Engineer: An arginine on one helix of our target, the bacteriocin immunity protein from Intestinibaculum porci, sits between the heavy and light chains of an antibody Fv.

The target sequence is: MNRKKSVFSFLNQVLDDQSLNPQEYTVIKKCADEIEQGTDINRALLTLKATLSALSVKQELSPSGLSCLSEISRREPSTSVSSMWNFMMKKKKD

The starting Fv is: VH: EVQLEESGGGLVTPGGSLRLSCAASGYTSDIDDMSWVRQTPEKRLEWVAFIRYDDGLTSYPDTVKGRFTISRDDAKNTLYLQMSSLQSEDTAMYYCTRYGLDYSSYWGRGTTLTVSS VL: QAVVTQESALTTSPGETVTLTCRSSTGAVTVDHHVNWVQEKPDHLFTGLIGAITYRPAGVPVRFSGSLIGGKAALTITGAQTEDEAIYFCALQYGNVYVFGGGTKLTVL

Predicted starting complex, target first:
Amino acid sequence: MNRKKSVFSFLNQVLDDQSLNPQEYTVIKKCADEIEQGTDINRALLTLKATLSALSVKQELSPSGLSCLSEISRREPSTSVSSMWNFMMKKKKD
Amino acid sequence: EVQLEESGGGLVTPGGSLRLSCAASGYTSDIDDMSWVRQTPEKRLEWVAFIRYDDGLTSYPDTVKGRFTISRDDAKNTLYLQMSSLQSEDTAMYYCTRYGLDYSSYWGRGTTLTVSS
Amino acid sequence: QAVVTQESALTTSPGETVTLTCRSSTGAVTVDHHVNWVQEKPDHLFTGLIGAITYRPAGVPVRFSGSLIGGKAALTITGAQTEDEAIYFCALQYGNVYVFGGGTKLTVL
């Protein structure tokens, strides 16, 4: 599954960014750790998105935090992938 | 440090087919998203194809959907654009692009396609 | 179909601060539009300047910055240089669709 590799590599790249504030680092690190430990990727990213969005409303996001929020929105799964997965699961039952 | 080089452009009559290639060098990541962007003679930039690493999602604007196919060969570090049913409106400079983990977009130097009678 | 609008041309002088804007016909530009800025110089040299709204990649001069201001995306050049004379494009993402603006020709006199 390429998605785990891609998302985990992205989050680690973000965590190397010296301009993250401590609050951003903590929530991004938690997300990366959860994914490494087997948490569902979409669930972990949705939680991170919600947390960063709340910081944005409070005007507490750094530019790097804003970029991270934008990128995780871009990485949301498509309907086409969901449809393909459902087709493959149906095919296996047959 | 990544360098992208497009090739395969040329002169084609309407209705024709052509495949563009884009070779990457100095680059080791296989997780980038990739796309093709064209610049028309009017100097407008138009996105024409996208392929996402995570799930292999491909997407196209309606203007080329069904005629253009993006694909990647990670073993050869090469991106392709297969084009068919070419029209004069497809005349443009075609660029391959990569979007890296550092939010950088990398662009090649382009290859020219001319569709003319 | 979304339309992305940029100033057609702007003129500035060396050392001045100039801001280029990028507006969406659908409403305010947000984080979901994943703003990118690209510079075109002669002869067809395209360079990514800003990704994910605000991120400046290594190798891009620190005078370039990206932001969201007043419902638009903005590219600010703080202390413009003569070599910044170029055409600047923004790109916005709408779901799986990507749309470029018409480009801004920046002249530095």

How do they meet?

Analyst: Every structure and outcome here is computed, and none has experimental confirmation. Numbering each chain sequentially, that arginine is target R74. It forms a salt bridge with heavy-chain D33 and lies against heavy-chain Y99 and light-chain H34 and Q93. The light chain follows the same helix back to target P63, while the heavy chain reaches the target's N-terminal helix, including R3, K5 and F10.

Engineer: If the starting design acquires heavy-chain L57Y, which way does binding move?

Analyst: Probably nowhere; the prediction stays flat. This CDR-H2 leucine has no consistent contact, and tyrosine only grazes target S83. Heavy-chain D54 loses its salt bridge to target R75 and light-chain Q93 comes away from target R74, at no evident cost. Leucine stays.

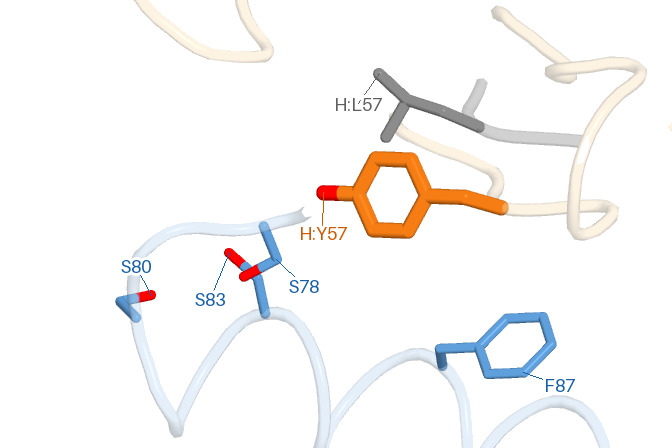
Heavy-chain L57Y near target S83 and F87, with the old side chain gray, the new one orange and target residues blue. In every panel, a dashed line is a polar contact in that particular model; the text counts only contacts that most of the models share.

Engineer: Is heavy-chain D30S a tighter or a looser binder?

Analyst: Neither; predicted affinity is about the same. Serine gives up the CDR-H1 salt bridge to target K5, while light-chain D32 pairs with target K49 and light-chain H34 hydrogen-bonds to the backbone of target R74. Those gains may offset the loss. The substitution is not kept.

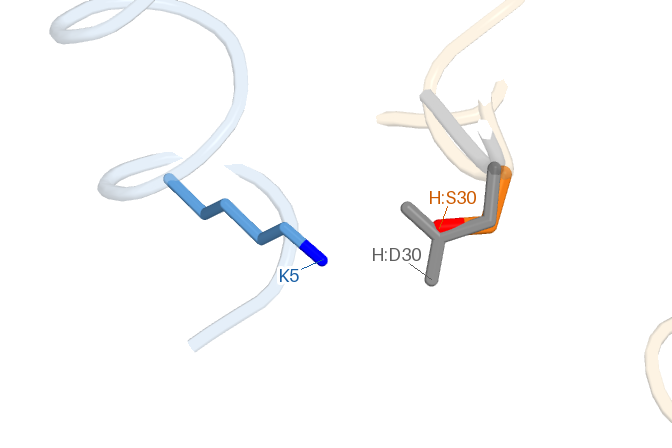
Heavy-chain D30S beside target K5.

Engineer: Would heavy-chain L101W strengthen the grip?

Analyst: No, modelled binding stays roughly where it is. The CDR-H3 leucine rests on target S9, F10 and Q13. Tryptophan lies against target F10 and R75, and the binder shifts, drawing heavy-chain Y53 off target N2 and S6. The larger ring seems only to trade contacts, so leucine remains.

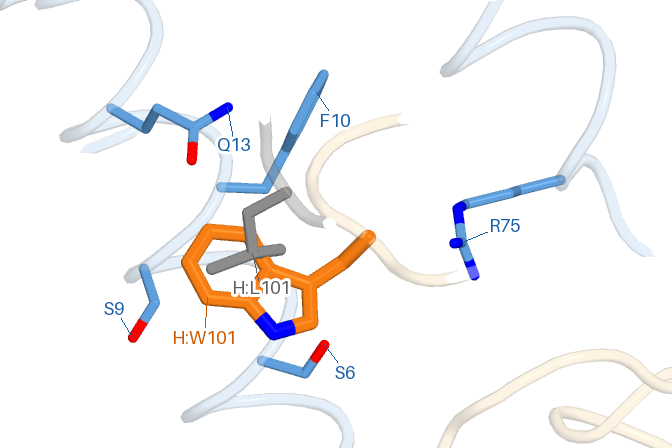
Heavy-chain L101W among target S9, F10, Q13 and R75.

Engineer: Where does heavy-chain D33I take binding?

Analyst: Steeply downward, in the prediction. Isoleucine cannot replace this CDR-H1 aspartate's salt bridge to target R74, which plausibly leaves an enclosed positive charge without a partner. No reliable pose emerges to confirm that, and the aspartate stays.

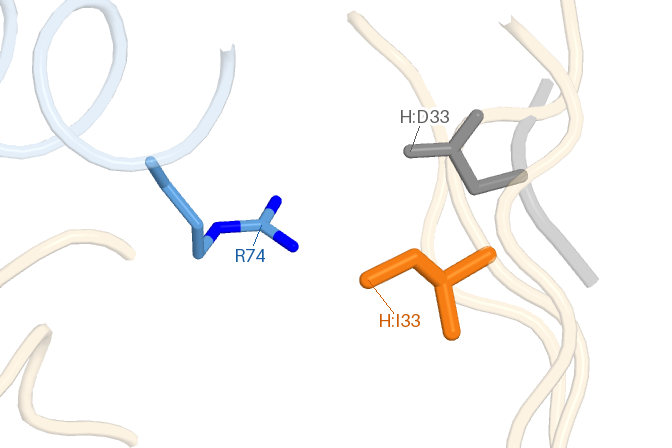
Heavy-chain D33I beside target R74.

Engineer: Does light-chain H34D bind more tightly or more loosely?

Analyst: It is predicted to be far looser, and is dropped. The CDR-L1 histidine hydrogen-bonds to target S70 and lies against E71 and R74. Aspartate might seem to suit the arginine, but it removes the ring and could repel target E71. The variant's placement is too uncertain to separate those explanations.

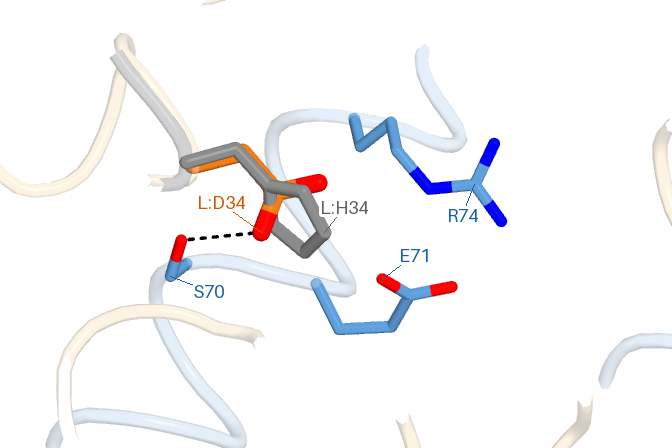
Light-chain H34D with target S70, E71 and R74.

Engineer: Would heavy-chain L57A give a firmer hold?

Analyst: No, the computed hold hardly changes. Alanine skims target S78, which gains a hydrogen bond from heavy-chain D55. Meanwhile, heavy-chain R52 nears the like charge of target R3, and heavy-chain D54 loses its bridge to target R75. Since both larger and smaller residues are tolerated, this position looks peripheral. The start is still the current lead.

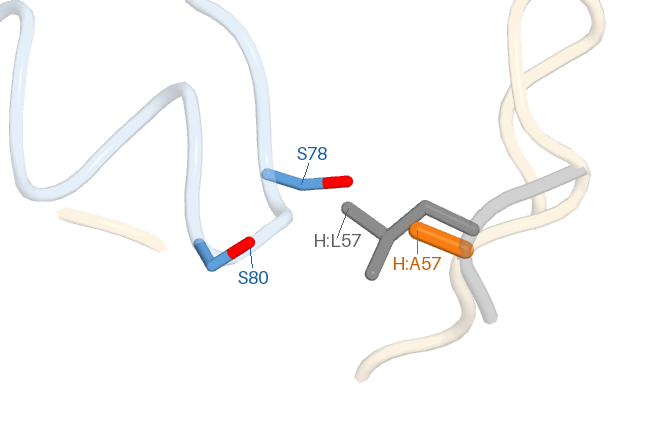
Heavy-chain L57A near target S78 and S80.

Engineer: With light-chain Y98F, which direction does binding go?

Analyst: It is expected to stay level. The CDR-L3 tyrosine only brushes target R74, and phenylalanine makes no lasting contact. The hydroxyl apparently contributes little, and the current lead is unchanged.

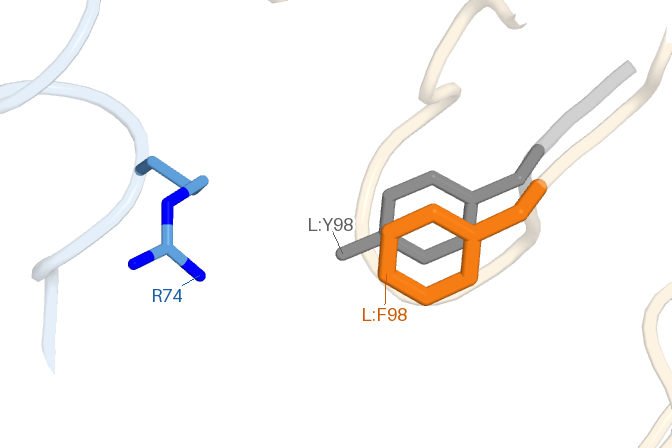
Light-chain Y98F near target R74.

Engineer: Relative to the current lead, is light-chain G95M tighter or looser?

Analyst: Tighter, by prediction, and it becomes the current lead. Glycine at this CDR-L3 position has no steady contact, whereas methionine just reaches target M84. Light-chain D32 also gains a salt bridge to target K49. A long nonpolar side chain may usefully extend the interface, though so faint a contact hardly explains the gain alone.

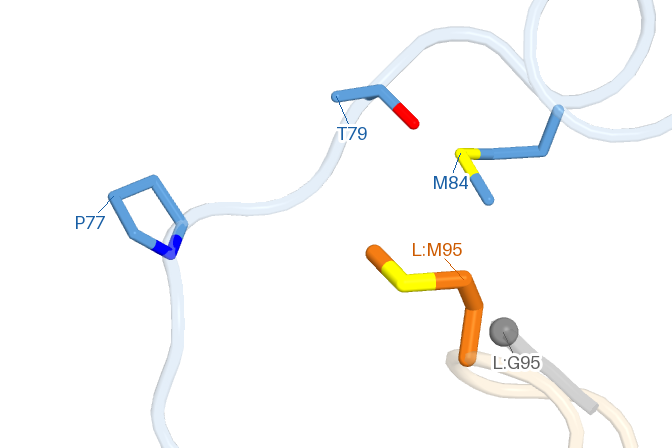
Light-chain G95M near target P77, T79 and M84, with the old binder laid onto the new pose.

Engineer: Would adding light-chain D32H strengthen binding?

Analyst: No, it weakens the predicted grip and is set aside. Histidine preserves this CDR-L1 position's hydrogen bond to target S73 but loses the salt bridge to target K49. That suggests the negative charge is useful in this design.

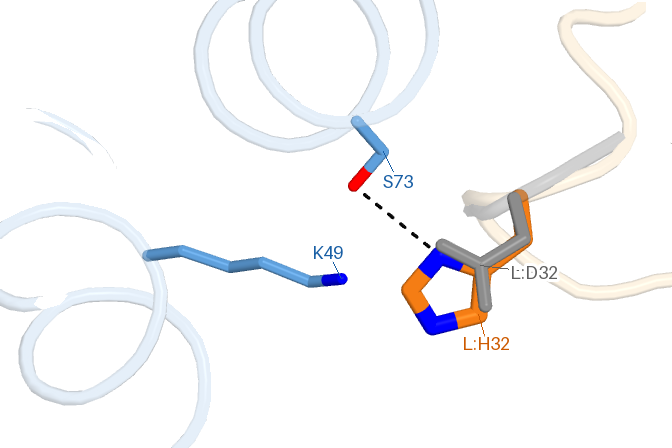
Light-chain D32H with target K49 and S73.

Engineer: If the current lead takes heavy-chain D54G, how does binding move?

Analyst: Downward, according to the prediction. This CDR-H2 aspartate forms salt bridges with target R3 and R75 and a hydrogen bond with S6. Glycine leaves only glancing contact with target N2 and R3. The carboxylate seems to tie together basic residues from separate helices, and it stays.

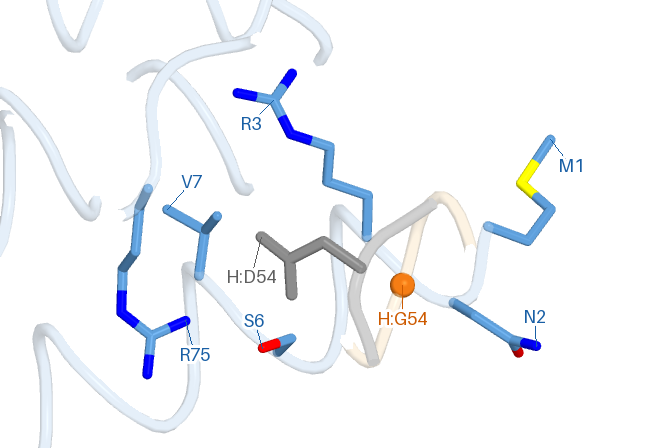
Heavy-chain D54G among target N2, R3, S6 and R75.

Engineer: Is the light-chain A52Y variant tighter or looser?

Analyst: Much looser, as modelled. The CDR-L2 alanine sits against target S67 and hydrogen-bonds to it through its own backbone. Such a close approach probably leaves no room for tyrosine, although there is no dependable pose to show a clash. Alanine is retained.

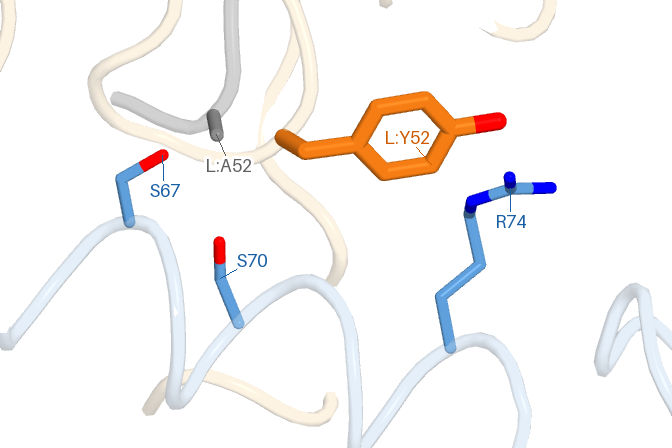
Light-chain A52Y with target S67, S70 and R74.

Engineer: Does heavy-chain D102P strengthen the hold?

Analyst: Yes, predicted binding rises by a large margin, and the substitution joins light-chain M95 in the current lead. The CDR-H3 aspartate scarcely reaches target Q13, while proline settles against it. Proline may also stiffen the loop between heavy-chain L101 and Y103, and it removes a charge with no evident partner. The bridge from light-chain D32 to target K49 disappears, so that pairing appears dispensable here.

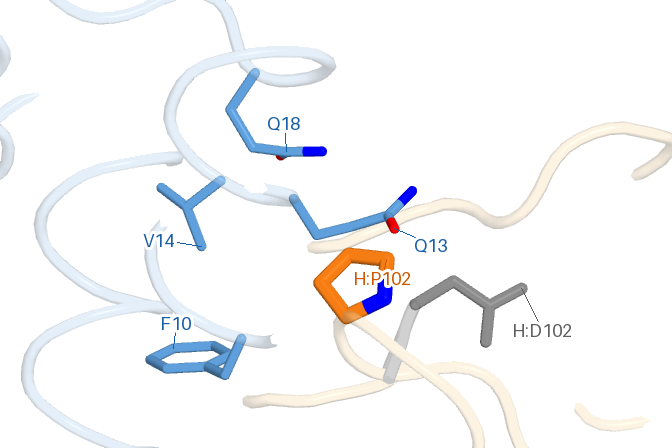
Heavy-chain D102P near target F10, Q13 and V14.

Engineer: Which way does binding go with heavy-chain Y99L?

Analyst: A long way down, in the model. The CDR-H3 tyrosine lies against target R74, which leucine hardly reaches. The binder shifts, heavy-chain D30 and I31 lose target K5, and heavy-chain L101 leaves target S9. Aromatic rings pair well with arginine, and this one may help orient the whole Fv. Tyrosine stays.

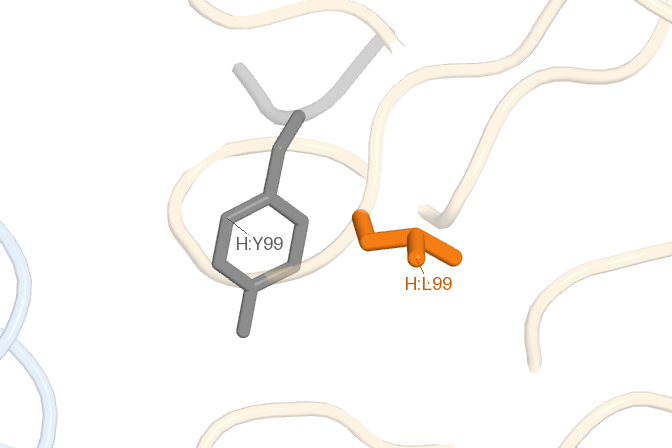
Heavy-chain Y99L, with the old binder laid onto the new pose.

Engineer: Is heavy-chain P102R tighter or looser than the current lead?

Analyst: The prediction is looser, so proline stays. Arginine only grazes target Q13, and light-chain H34 loses its hydrogen bonds to target S70, although light-chain D32 regains target K49. With both aspartate and arginine trailing proline, a compact, rigid, uncharged residue seems to suit this spot.

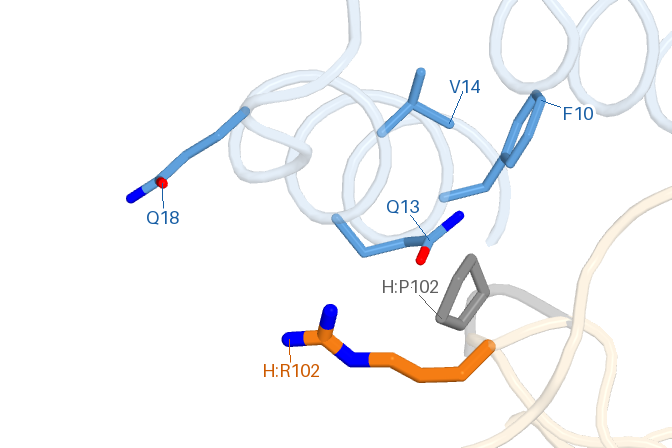
Heavy-chain P102R near target F10, Q13 and V14.

Engineer: Would heavy-chain D54S tighten the grip?

Analyst: No, computed binding weakens, and the step is not kept. Serine still rests against target R3 but loses the salt bridges to R3 and R75 and the hydrogen bond to S6. Hydrogen bonds from heavy-chain R52 to the target E76 backbone and from light-chain H34 to target S70 also go. Polarity alone apparently cannot replace the charge.

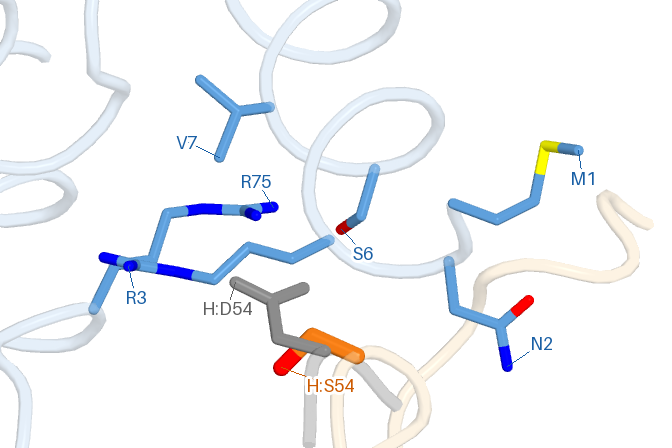
Heavy-chain D54S among target R3, S6 and R75.

Engineer: Suppose the current lead acquires heavy-chain Y103F. Where does binding move?

Analyst: It is predicted to fall. The CDR-H3 tyrosine lies against target F10, S67 and E71 and hydrogen-bonds to the backbone of C68. Phenylalanine keeps target F10 and E71 and adds V14, but loses S67 and that bond. Heavy-chain Y99 gains a hydrogen bond to target E71, while some light-chain packing on target E71 and R74 goes. The hydroxyl probably helps seat the ring, and tyrosine is kept.

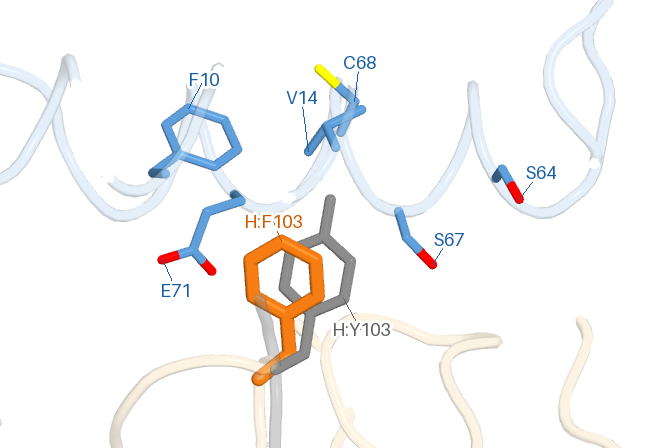
Heavy-chain Y103F among target F10, V14, S67, C68 and E71.

Engineer: Does heavy-chain D33G make a tighter or a looser binder?

Analyst: A far looser one, by prediction, so it is dropped. Glycine loses the salt bridge to target R74. Neighbouring heavy-chain D32 picks up the arginine in a shifted pose, while heavy-chain I31 and Y53 lose packing near the target's N-terminus. Together with the isoleucine result, this suggests that the charge's exact placement matters.

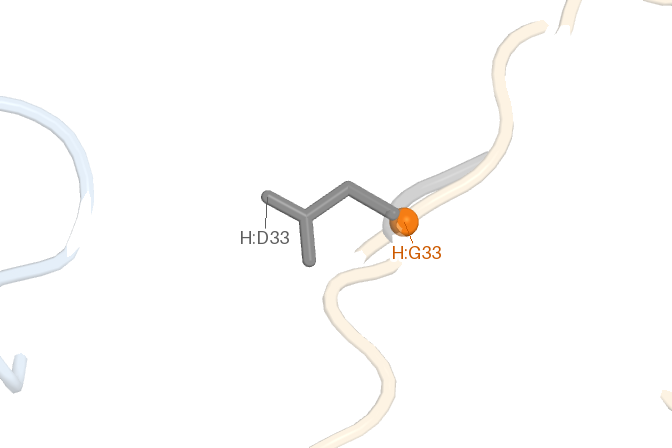
Heavy-chain D33G, with the old binder laid onto the new pose.

Engineer: Would heavy-chain D54L strengthen binding?

Analyst: No, the modelled grip weakens greatly. Leucine keeps contact with target R3 but makes none of the aspartate's polar interactions. The pose moves, separating heavy-chain I31, R52 and Y53 from target K5, E76 and S6, respectively. Glycine, serine and leucine all lack the charge, and nonpolar bulk between arginines may add a further penalty.

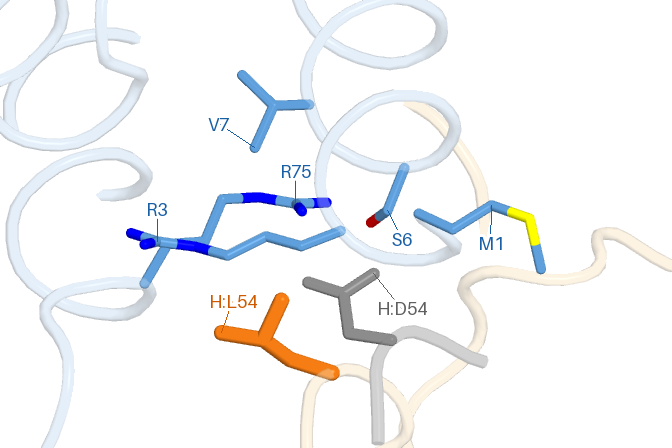
Heavy-chain D54L among target R3, S6 and R75.

Engineer: Which design comes out best overall?

Analyst: The one carrying light-chain G95M and heavy-chain D102P, which is predicted to bind far better than the start. In its confidently modelled interface, the methionine rests on target T79 and the proline on target Q13.

Its sequence is: VH: EVQLEESGGGLVTPGGSLRLSCAASGYTSDIDDMSWVRQTPEKRLEWVAFIRYDDGLTSYPDTVKGRFTISRDDAKNTLYLQMSSLQSEDTAMYYCTRYGLPYSSYWGRGTTLTVSS VL: QAVVTQESALTTSPGETVTLTCRSSTGAVTVDHHVNWVQEKPDHLFTGLIGAITYRPAGVPVRFSGSLIGGKAALTITGAQTEDEAIYFCALQYMNVYVFGGGTKLTVL

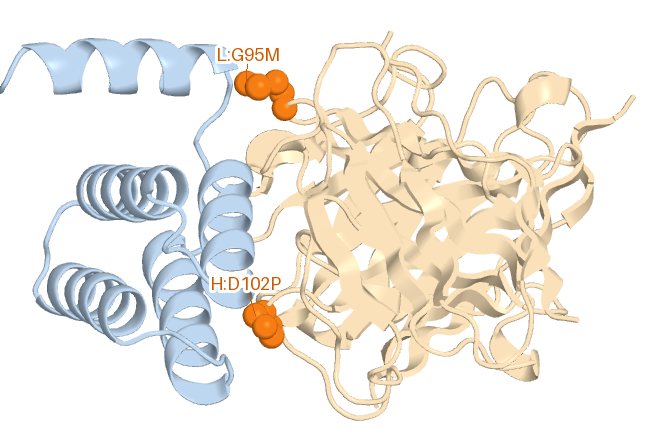
The whole final complex, with the target pale blue, the binder pale orange, and light-chain M95 and heavy-chain P102 as orange spheres.

Engineer: What does this target want from a binder?

Analyst: The predictions favor well-placed acids facing its arginines: heavy-chain D33 for target R74, and heavy-chain D54 for target R3 and R75. They also favor rings around target R74, supplied by heavy-chain Y99 and light-chain H34. Near target F10 and Q13, they prefer proline at heavy-chain 102 and tyrosine, with its hydroxyl, at heavy-chain 103. Light-chain 52 does better small, light-chain 95 benefits from methionine, and light-chain 32 prefers aspartate to histidine.

The substitutions tried at heavy-chain 30, 57 and 101 and light-chain 98 make little predicted difference. The changes to avoid, as modelled, are neutralizing the acids that face the arginines, replacing the rings around target R74 with leucine or an acid, and putting bulk where the light chain closely approaches target S67.